# Minibinder variants against Rhodoluna 5-formyltetrahydrofolate cyclo-ligase

The target is 5-formyltetrahydrofolate cyclo-ligase from Rhodoluna.

Target sequence: MVHDGKISAMDELGVAGQKQLLRAALKAKRLAREYNPEEASNLNIHLAELCLANGVSRIACYLAFGTEPDTELFIDWALDNHIEVLLPVSSRDGTLDWVAFDGTTQEGIFGFPEASGVTVEPNNLDLVVVPALAVDQFGMRLGKGKGFYDRALPKFNPLPPVVAVIFDEELLDSIPSESHDHPIDAAITPSGIKHFTQRLK

Starting binder: MDELYREYARRFRDWLRERGLEDRFRGMYDNFLRDLRRFRDASGREEPNRRDRRDFRRPLRWFQRRTLFRAGLDDDFDR

Computed backbone of the complex, before any changes:
Amino acid sequence: MVHDGKISAMDELGVAGQKQLLRAALKAKRLAREYNPEEASNLNIHLAELCLANGVSRIACYLAFGTEPDTELFIDWALDNHIEVLLPVSSRDGTLDWVAFDGTTQEGIFGFPEASGVTVEPNNLDLVVVPALAVDQFGMRLGKGKGFYDRALPKFNPLPPVVAVIFDEELLDSIPSESHDHPIDAAITPSGIKHFTQRLK
Amino acid sequence: MDELYREYARRFRDWLRERGLEDRFRGMYDNFLRDLRRFRDASGREEPNRRDRRDFRRPLRWFQRRTLFRAGLDDDFDR
């Protein structure tokens, strides 16, 4: 590791800084994407196949926000197939609650749609479908950087299999990492499913 | 299908207007209308079915999310 006293700007940022640069690049690339209804349809096909193969009946999912991949077609499919879908909503105290989605949304703060439904505990789930900016070949997930799912996942009891939804180009070779976090169980892209563990068929 | 197109064109326009974003995001609105016309014309049906009504909602939601992101109004809801 002997250098001529020069260290690249990337090395000086550390892992956290490298992640922030990667997040910015991925967000910018997502902003340039045009609407493509085939992506949502393909995501639905793969998510539905996963649900059927694993006999799921109660899941947590997300409603797309910002540049996230669109899960609405899958959520509609799940409800039509009698799968209980939990979606996160803002609570009055500024934390997130989970609701058993009743199929309707209401306008939230700043015009974001929020799910309607009865507030429930997010336990005894068969699957959790989470957003991500990227996933690597080892199952490491890069989120938006707020730590939201990192704090939410331990509250699921027991912890179900975790699937991240990303676009095809966001399955990366590796993501900067300082630790050996547990891999998520699979990533779903419009092109298919990449498994990282044996918890899902 | 023409009535469903007109309904969703009004919904996005009114949604932009309520937020003071109509002038700033006129290009986004024009792109939305272009994609809606393509969807309507590809259906081949005069009367919308239940799936058509869901399929029109998705582009509306997509364009709304992109508008809020570009306007900088979605940072507080990052999960």

All structures and binding effects here, however plausible, are computed rather than measured.

## Design 1: p.Arg66Leu and p.Phe77Val

Carrying p.Arg66Leu and p.Phe77Val, the modelled complex appears less stable than the starting one. Originally, binder Arg66 in helix 3 hydrogen-bonds to the backbone of target Arg30 and Leu31, while Phe77 in the binder's terminal loop rests against target Phe65, Phe110 and Phe112. The variant cannot be placed reliably. Leucine's side chain donates no hydrogen bonds and valine covers less surface, so either could be responsible.

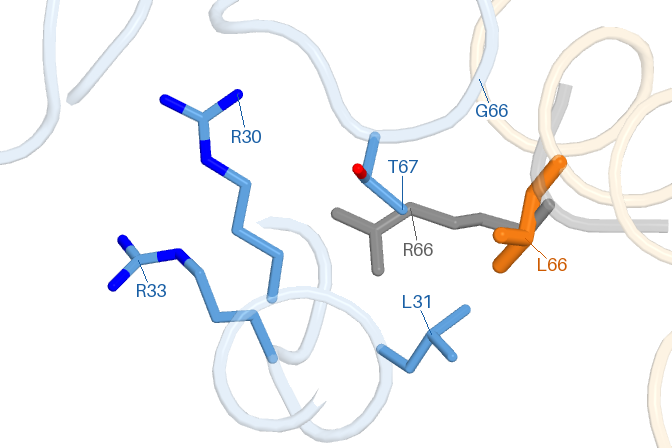
Binder p.Arg66Leu near target Arg30 and Leu31, with the old side chain gray, the new one orange and target residues blue. Dashes in these pictures mark polar contacts in a single prediction; the text goes by what most predictions agree on, which may be fewer bonds.

## Design 2: p.Pro59Ala and p.Leu68Ala

The variant with p.Pro59Ala and p.Leu68Ala is predicted to bind far more avidly than the start, and both mutations are carried forward. These helix 3 positions keep their partners, target Tyr35 and Phe112 respectively. Binder Trp15, Arg54 and Leu73 gain packing contacts, while binder Arg61 loses one. Removing proline may regularize the helix, and trimming leucine may let it settle closer, but their contributions cannot be separated.

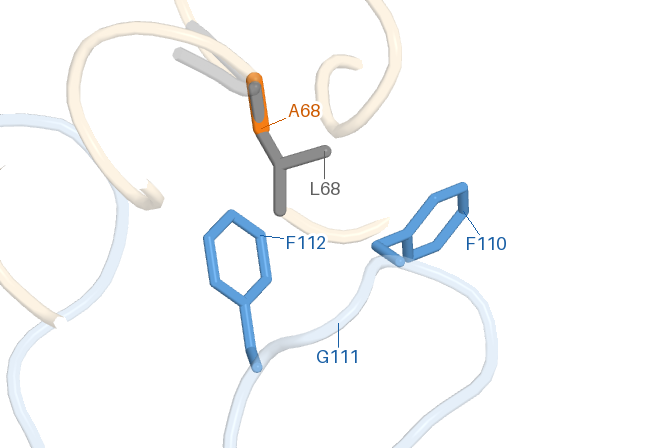
Binder p.Leu68Ala beside target Phe110, Gly111 and Phe112.

## Design 3: p.Arg66His

The predicted effect of p.Arg66His is reduced target engagement relative to the best design so far. Binder Arg66 now lies against target Thr67, and histidine does likewise. The cost may arise elsewhere: binder Trp15, Leu73 and Asp78 lose contact with target Gly111, Phe110 and Phe65 respectively, although binder Arg79 gains target Tyr62.

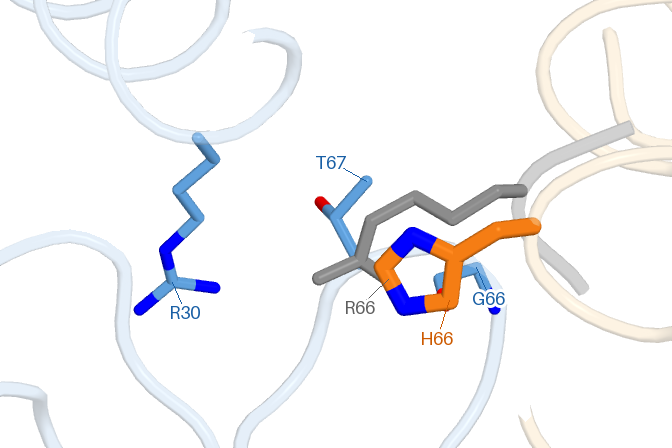
Binder p.Arg66His near target Arg30, Gly66 and Thr67.

## Design 4: p.Arg66Val

In the prediction, p.Arg66Val renders the binder far less potent at binding the target. No trustworthy arrangement emerges to show what replaces arginine's contact with target Thr67. Valine is short, branched near the backbone and a poor helix former, any of which might matter.

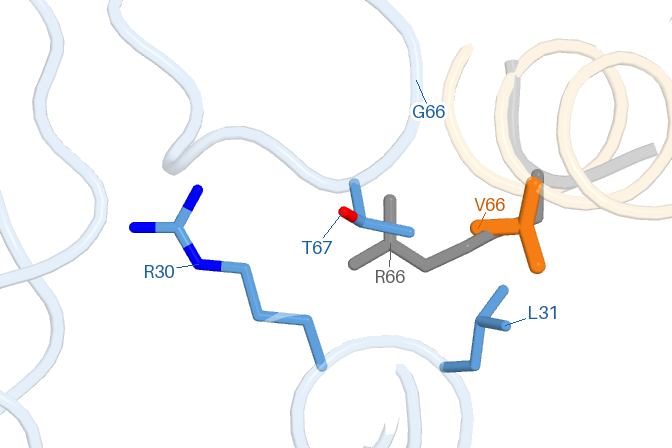
Binder p.Arg66Val near target Arg30, Leu31 and Thr67.

## Design 5: p.Asp55Phe and p.Arg66Tyr

With p.Asp55Phe and p.Arg66Tyr, the computed complex appears far less stable than that of the best design so far. Beforehand, binder Asp55 only grazes target Tyr35, and binder Arg66 meets target Thr67. Both mutations swap a charge on helix 3 for a bulky ring, but the resulting binding mode is too uncertain to blame either.

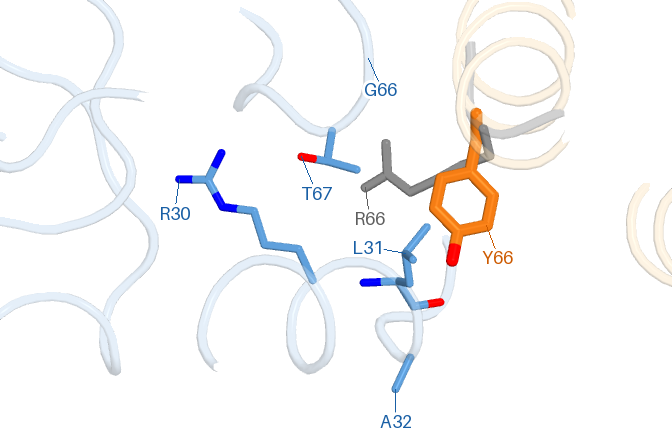
Binder p.Arg66Tyr, superimposed on the earlier pose, near target Leu31 and Thr67.

## Design 6: p.Phe39Tyr

The p.Phe39Tyr variant is expected to bind far less avidly than the best design so far. Binder Phe39, in helix 2, nestles against target Tyr35 and Pro37. Tyrosine adds only a hydroxyl, yet the binder no longer docks convincingly. I suspect this spot lacks room or a hydrogen-bond partner for it.

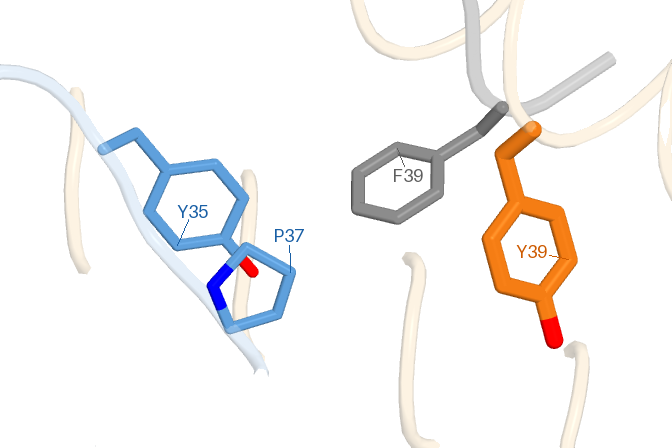
Binder p.Phe39Tyr beside target Tyr35 and Pro37.

## Design 7: p.Phe69Ala

With p.Phe69Ala, predicted target engagement improves on the best design so far, and the mutation is kept. Binder Phe69, in helix 3, lies across target Leu31, Gly66 and Thr67, whereas alanine just brushes Leu31 and Thr67. Binder Arg66 gains contact with target Leu31, and binder Trp15 leaves target Gly111. The ring may have crowded this patch more than it stabilized it.

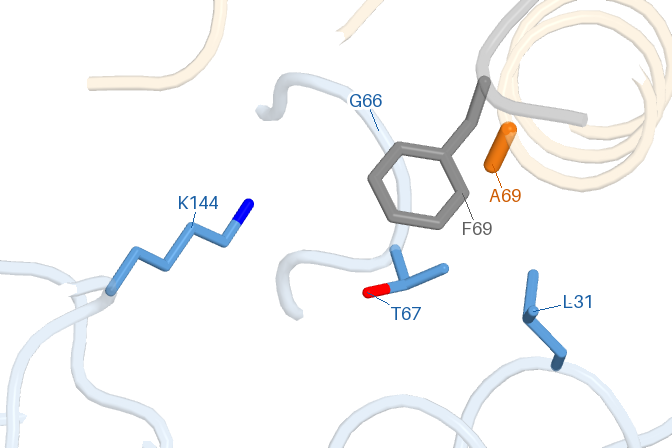
Binder p.Phe69Ala near target Leu31, Gly66 and Thr67.

## Design 8: p.Arg61His and p.Gln64Arg

Together, p.Arg61His and p.Gln64Arg leave predicted binding neither stronger nor weaker, and are not kept. In helix 3, binder Arg61 forms a salt bridge with target Glu72 and a hydrogen bond with target Thr105; histidine instead hydrogen-bonds to that glutamate and touches target Pro113. Binder position 64 goes from packing against target Gly111 to bonding with its backbone, and binder Arg57 pairs with target Asp76. Gains and losses plausibly cancel.

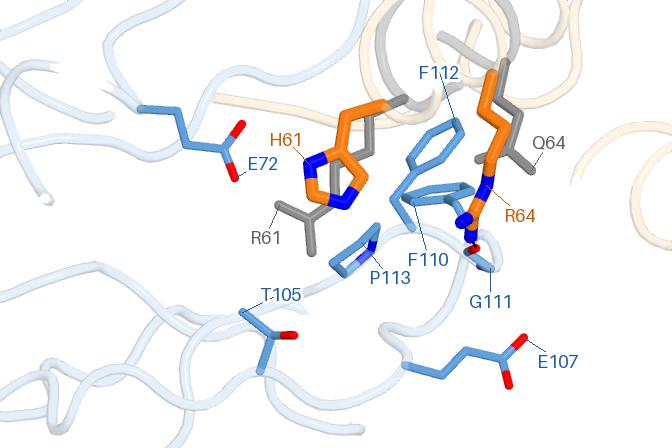
Binder p.Arg61His and p.Gln64Arg near target Glu72, Thr105, Gly111 and Pro113.

## Design 9: p.Arg65Gln

Carrying p.Arg65Gln, the modelled complex appears far less stable than that of the best design so far. Binder Arg65 extends from helix 3 along target Ala64, Phe65 and Gly66, hydrogen-bonding to the glycine backbone. With glutamine, the binder's placement is unresolved. The shorter, neutral side chain probably cannot reproduce that combination of reach and bonding.

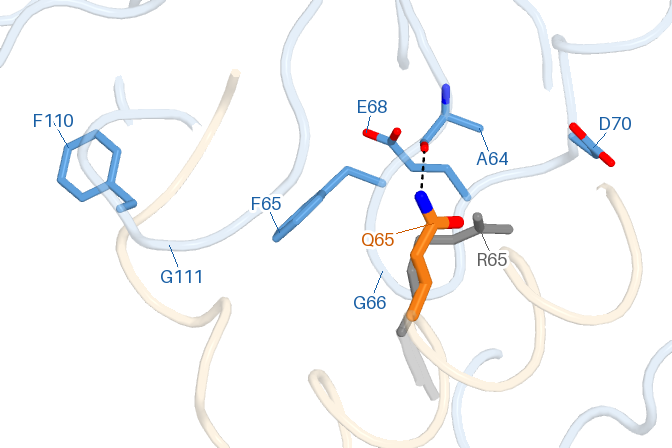
Binder p.Arg65Gln beside target Ala64, Phe65 and Gly66.

## Design 10: p.Leu73Trp

The p.Leu73Trp variant is predicted to bind about as well as the best design so far, so leucine stays. Either side chain at this loop position leans on target Phe110. Binder Trp15 moves from target Phe110 to Phe112, and binder Arg19 gains a hydrogen bond while binder Arg61 loses one. The larger ring apparently offers no net benefit.

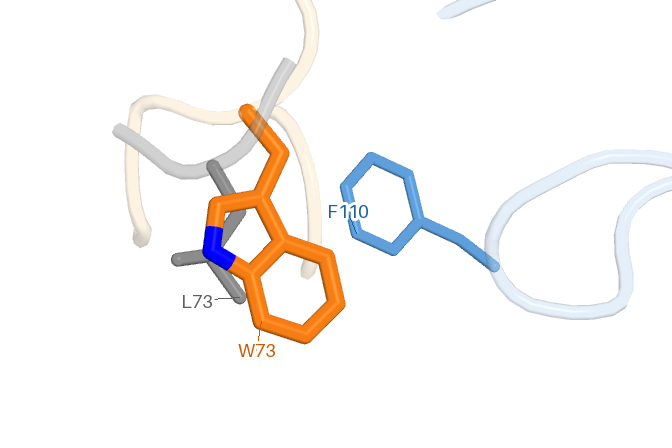
Binder p.Leu73Trp beside target Phe110.

## Design 11: p.Arg66His

The computed effect of p.Arg66His is now improved engagement relative to the best design so far, and it is carried forward. Binder Arg66 here touches target Leu31 and hydrogen-bonds to the backbone of target Arg30 and Arg33; histidine simply rests on target Thr67. Other contacts disappear too, so the contacts do not explain the gain. Only p.Phe69Ala distinguishes this from design 3, suggesting that histidine's value depends on its neighbour a helical turn away.

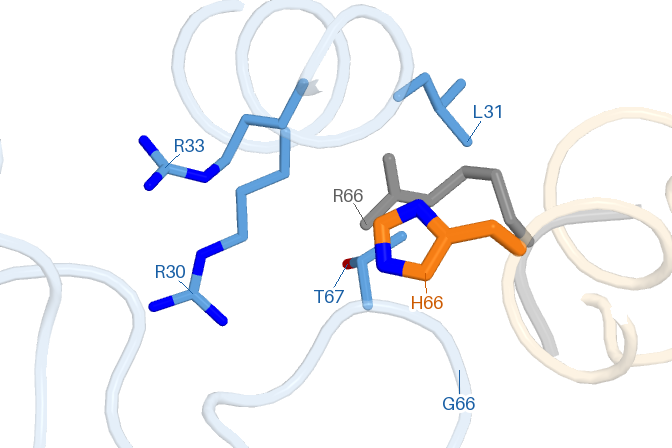
Binder p.Arg66His near target Arg30, Leu31, Arg33 and Thr67.

## Design 12: p.Arg65Val and p.Ala68Ile

Jointly, p.Arg65Val and p.Ala68Ile are predicted to render the binder far less potent at binding. Valine touches target Gly66 and Thr67 but lacks arginine's hydrogen bonds to the backbone of target Gly66 and Glu68. The binder shifts, its position 68 moving from target Phe112 to Leu31, and its Phe39 leaving target Tyr35 and Pro37. Lost bonding, added bulk or both could drive this.

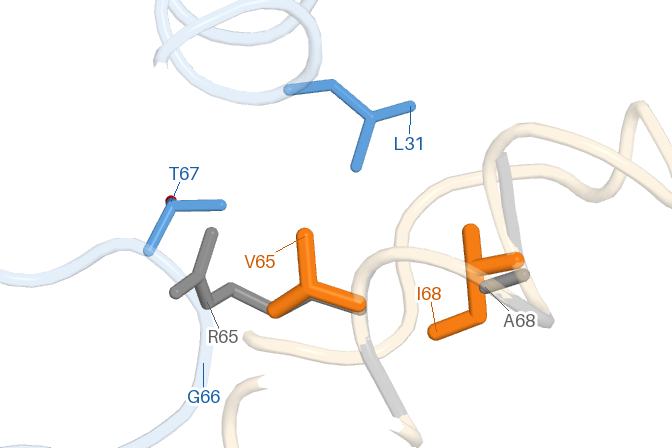
Binder p.Arg65Val and p.Ala68Ile near target Leu31, Gly66 and Thr67, with the old binder superimposed on the new pose.

## Design 13: p.Ala69Gln

With p.Ala69Gln, the predicted complex appears far less stable than that of the best design so far. Alanine skims target Leu31, Gly66 and Thr67; glutamine, in a displaced binder, skims target Leu31, Ala32 and Arg33. New salt bridges form elsewhere, but binder Arg65 loses its hydrogen bond to target Gly66. Since alanine also outperforms phenylalanine, small size seems to be what counts here.

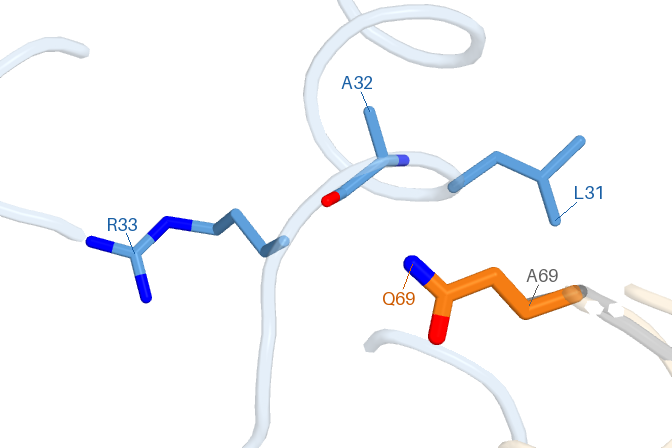
Binder p.Ala69Gln near target Leu31, Ala32 and Arg33, with the old binder superimposed on the new pose.

## Design 14: p.Arg58Val and p.Asp76Arg

The variant with p.Arg58Val and p.Asp76Arg is expected to bind about as well as the best design so far, and is not kept. In helix 3, valine retains contact with target Glu72 but gives up target Leu73 and the salt bridge to target Asp70. Binder loop residue Asp76 lightly touches target Lys146, while its replacement finds no lasting partner. New salt bridges from binder Arg50 and Arg57 to target Asp80 and Asp76 may compensate.

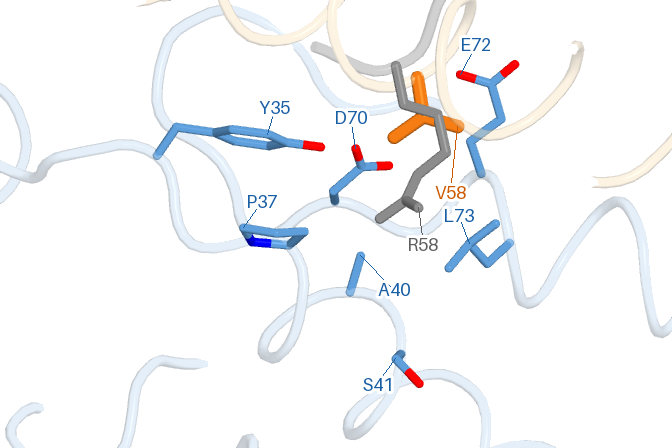
Binder p.Arg58Val near target Asp70, Glu72 and Leu73.

## Design 15: p.His66Tyr

With p.His66Tyr, predicted engagement is greatly reduced relative to the best design so far. Binder His66 sits against target Thr67, whereas tyrosine makes no consistent contact with the target. Its larger ring may not fit where histidine does.

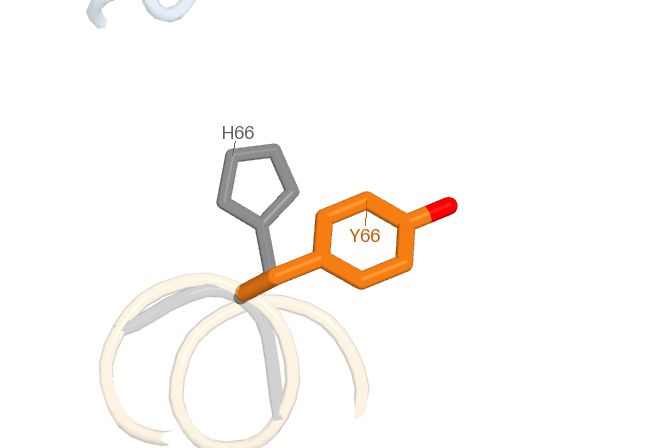
Binder p.His66Tyr, with the old binder superimposed on the new pose and no target residue close enough to draw.

## The best design and what the target favors

The best overall is design 11, which combines p.Pro59Ala, p.Arg66His, p.Leu68Ala and p.Phe69Ala and is predicted to bind far better than the start.

Final binder: MDELYREYARRFRDWLRERGLEDRFRGMYDNFLRDLRRFRDASGREEPNRRDRRDFRRALRWFQRHTAARAGLDDDFDR

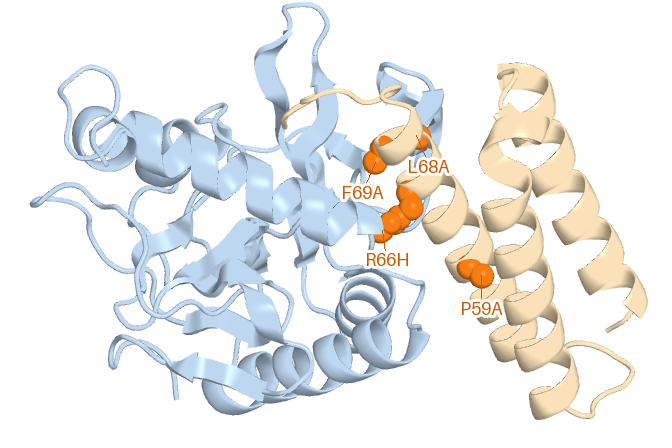
The final complex, with the target pale blue, the binder pale orange and side chains that differ from the start as orange spheres.

The predictions favor an interface built on binder helix 3, with arginine at position 65 bonding to the backbone of target Gly66 and Glu68. They also favor phenylalanine at binder position 39, which joins binder Trp62 and Phe63 around target Tyr35. Binder arginines face target Asp70 and Glu72, although those at 58 and 61 look replaceable when other polar contacts form. Binder Phe77 covers target Phe65 and Phe110, but its contribution is not tested alone.

Elsewhere in the binder, the predictions favor alanine at 59 and 68, judged as a pair, and alanine at 69, which in turn makes histidine preferable at 66. They argue against shortening Arg65, adding a hydroxyl to Phe39, enlarging Ala69, or placing valine or tyrosine at 66.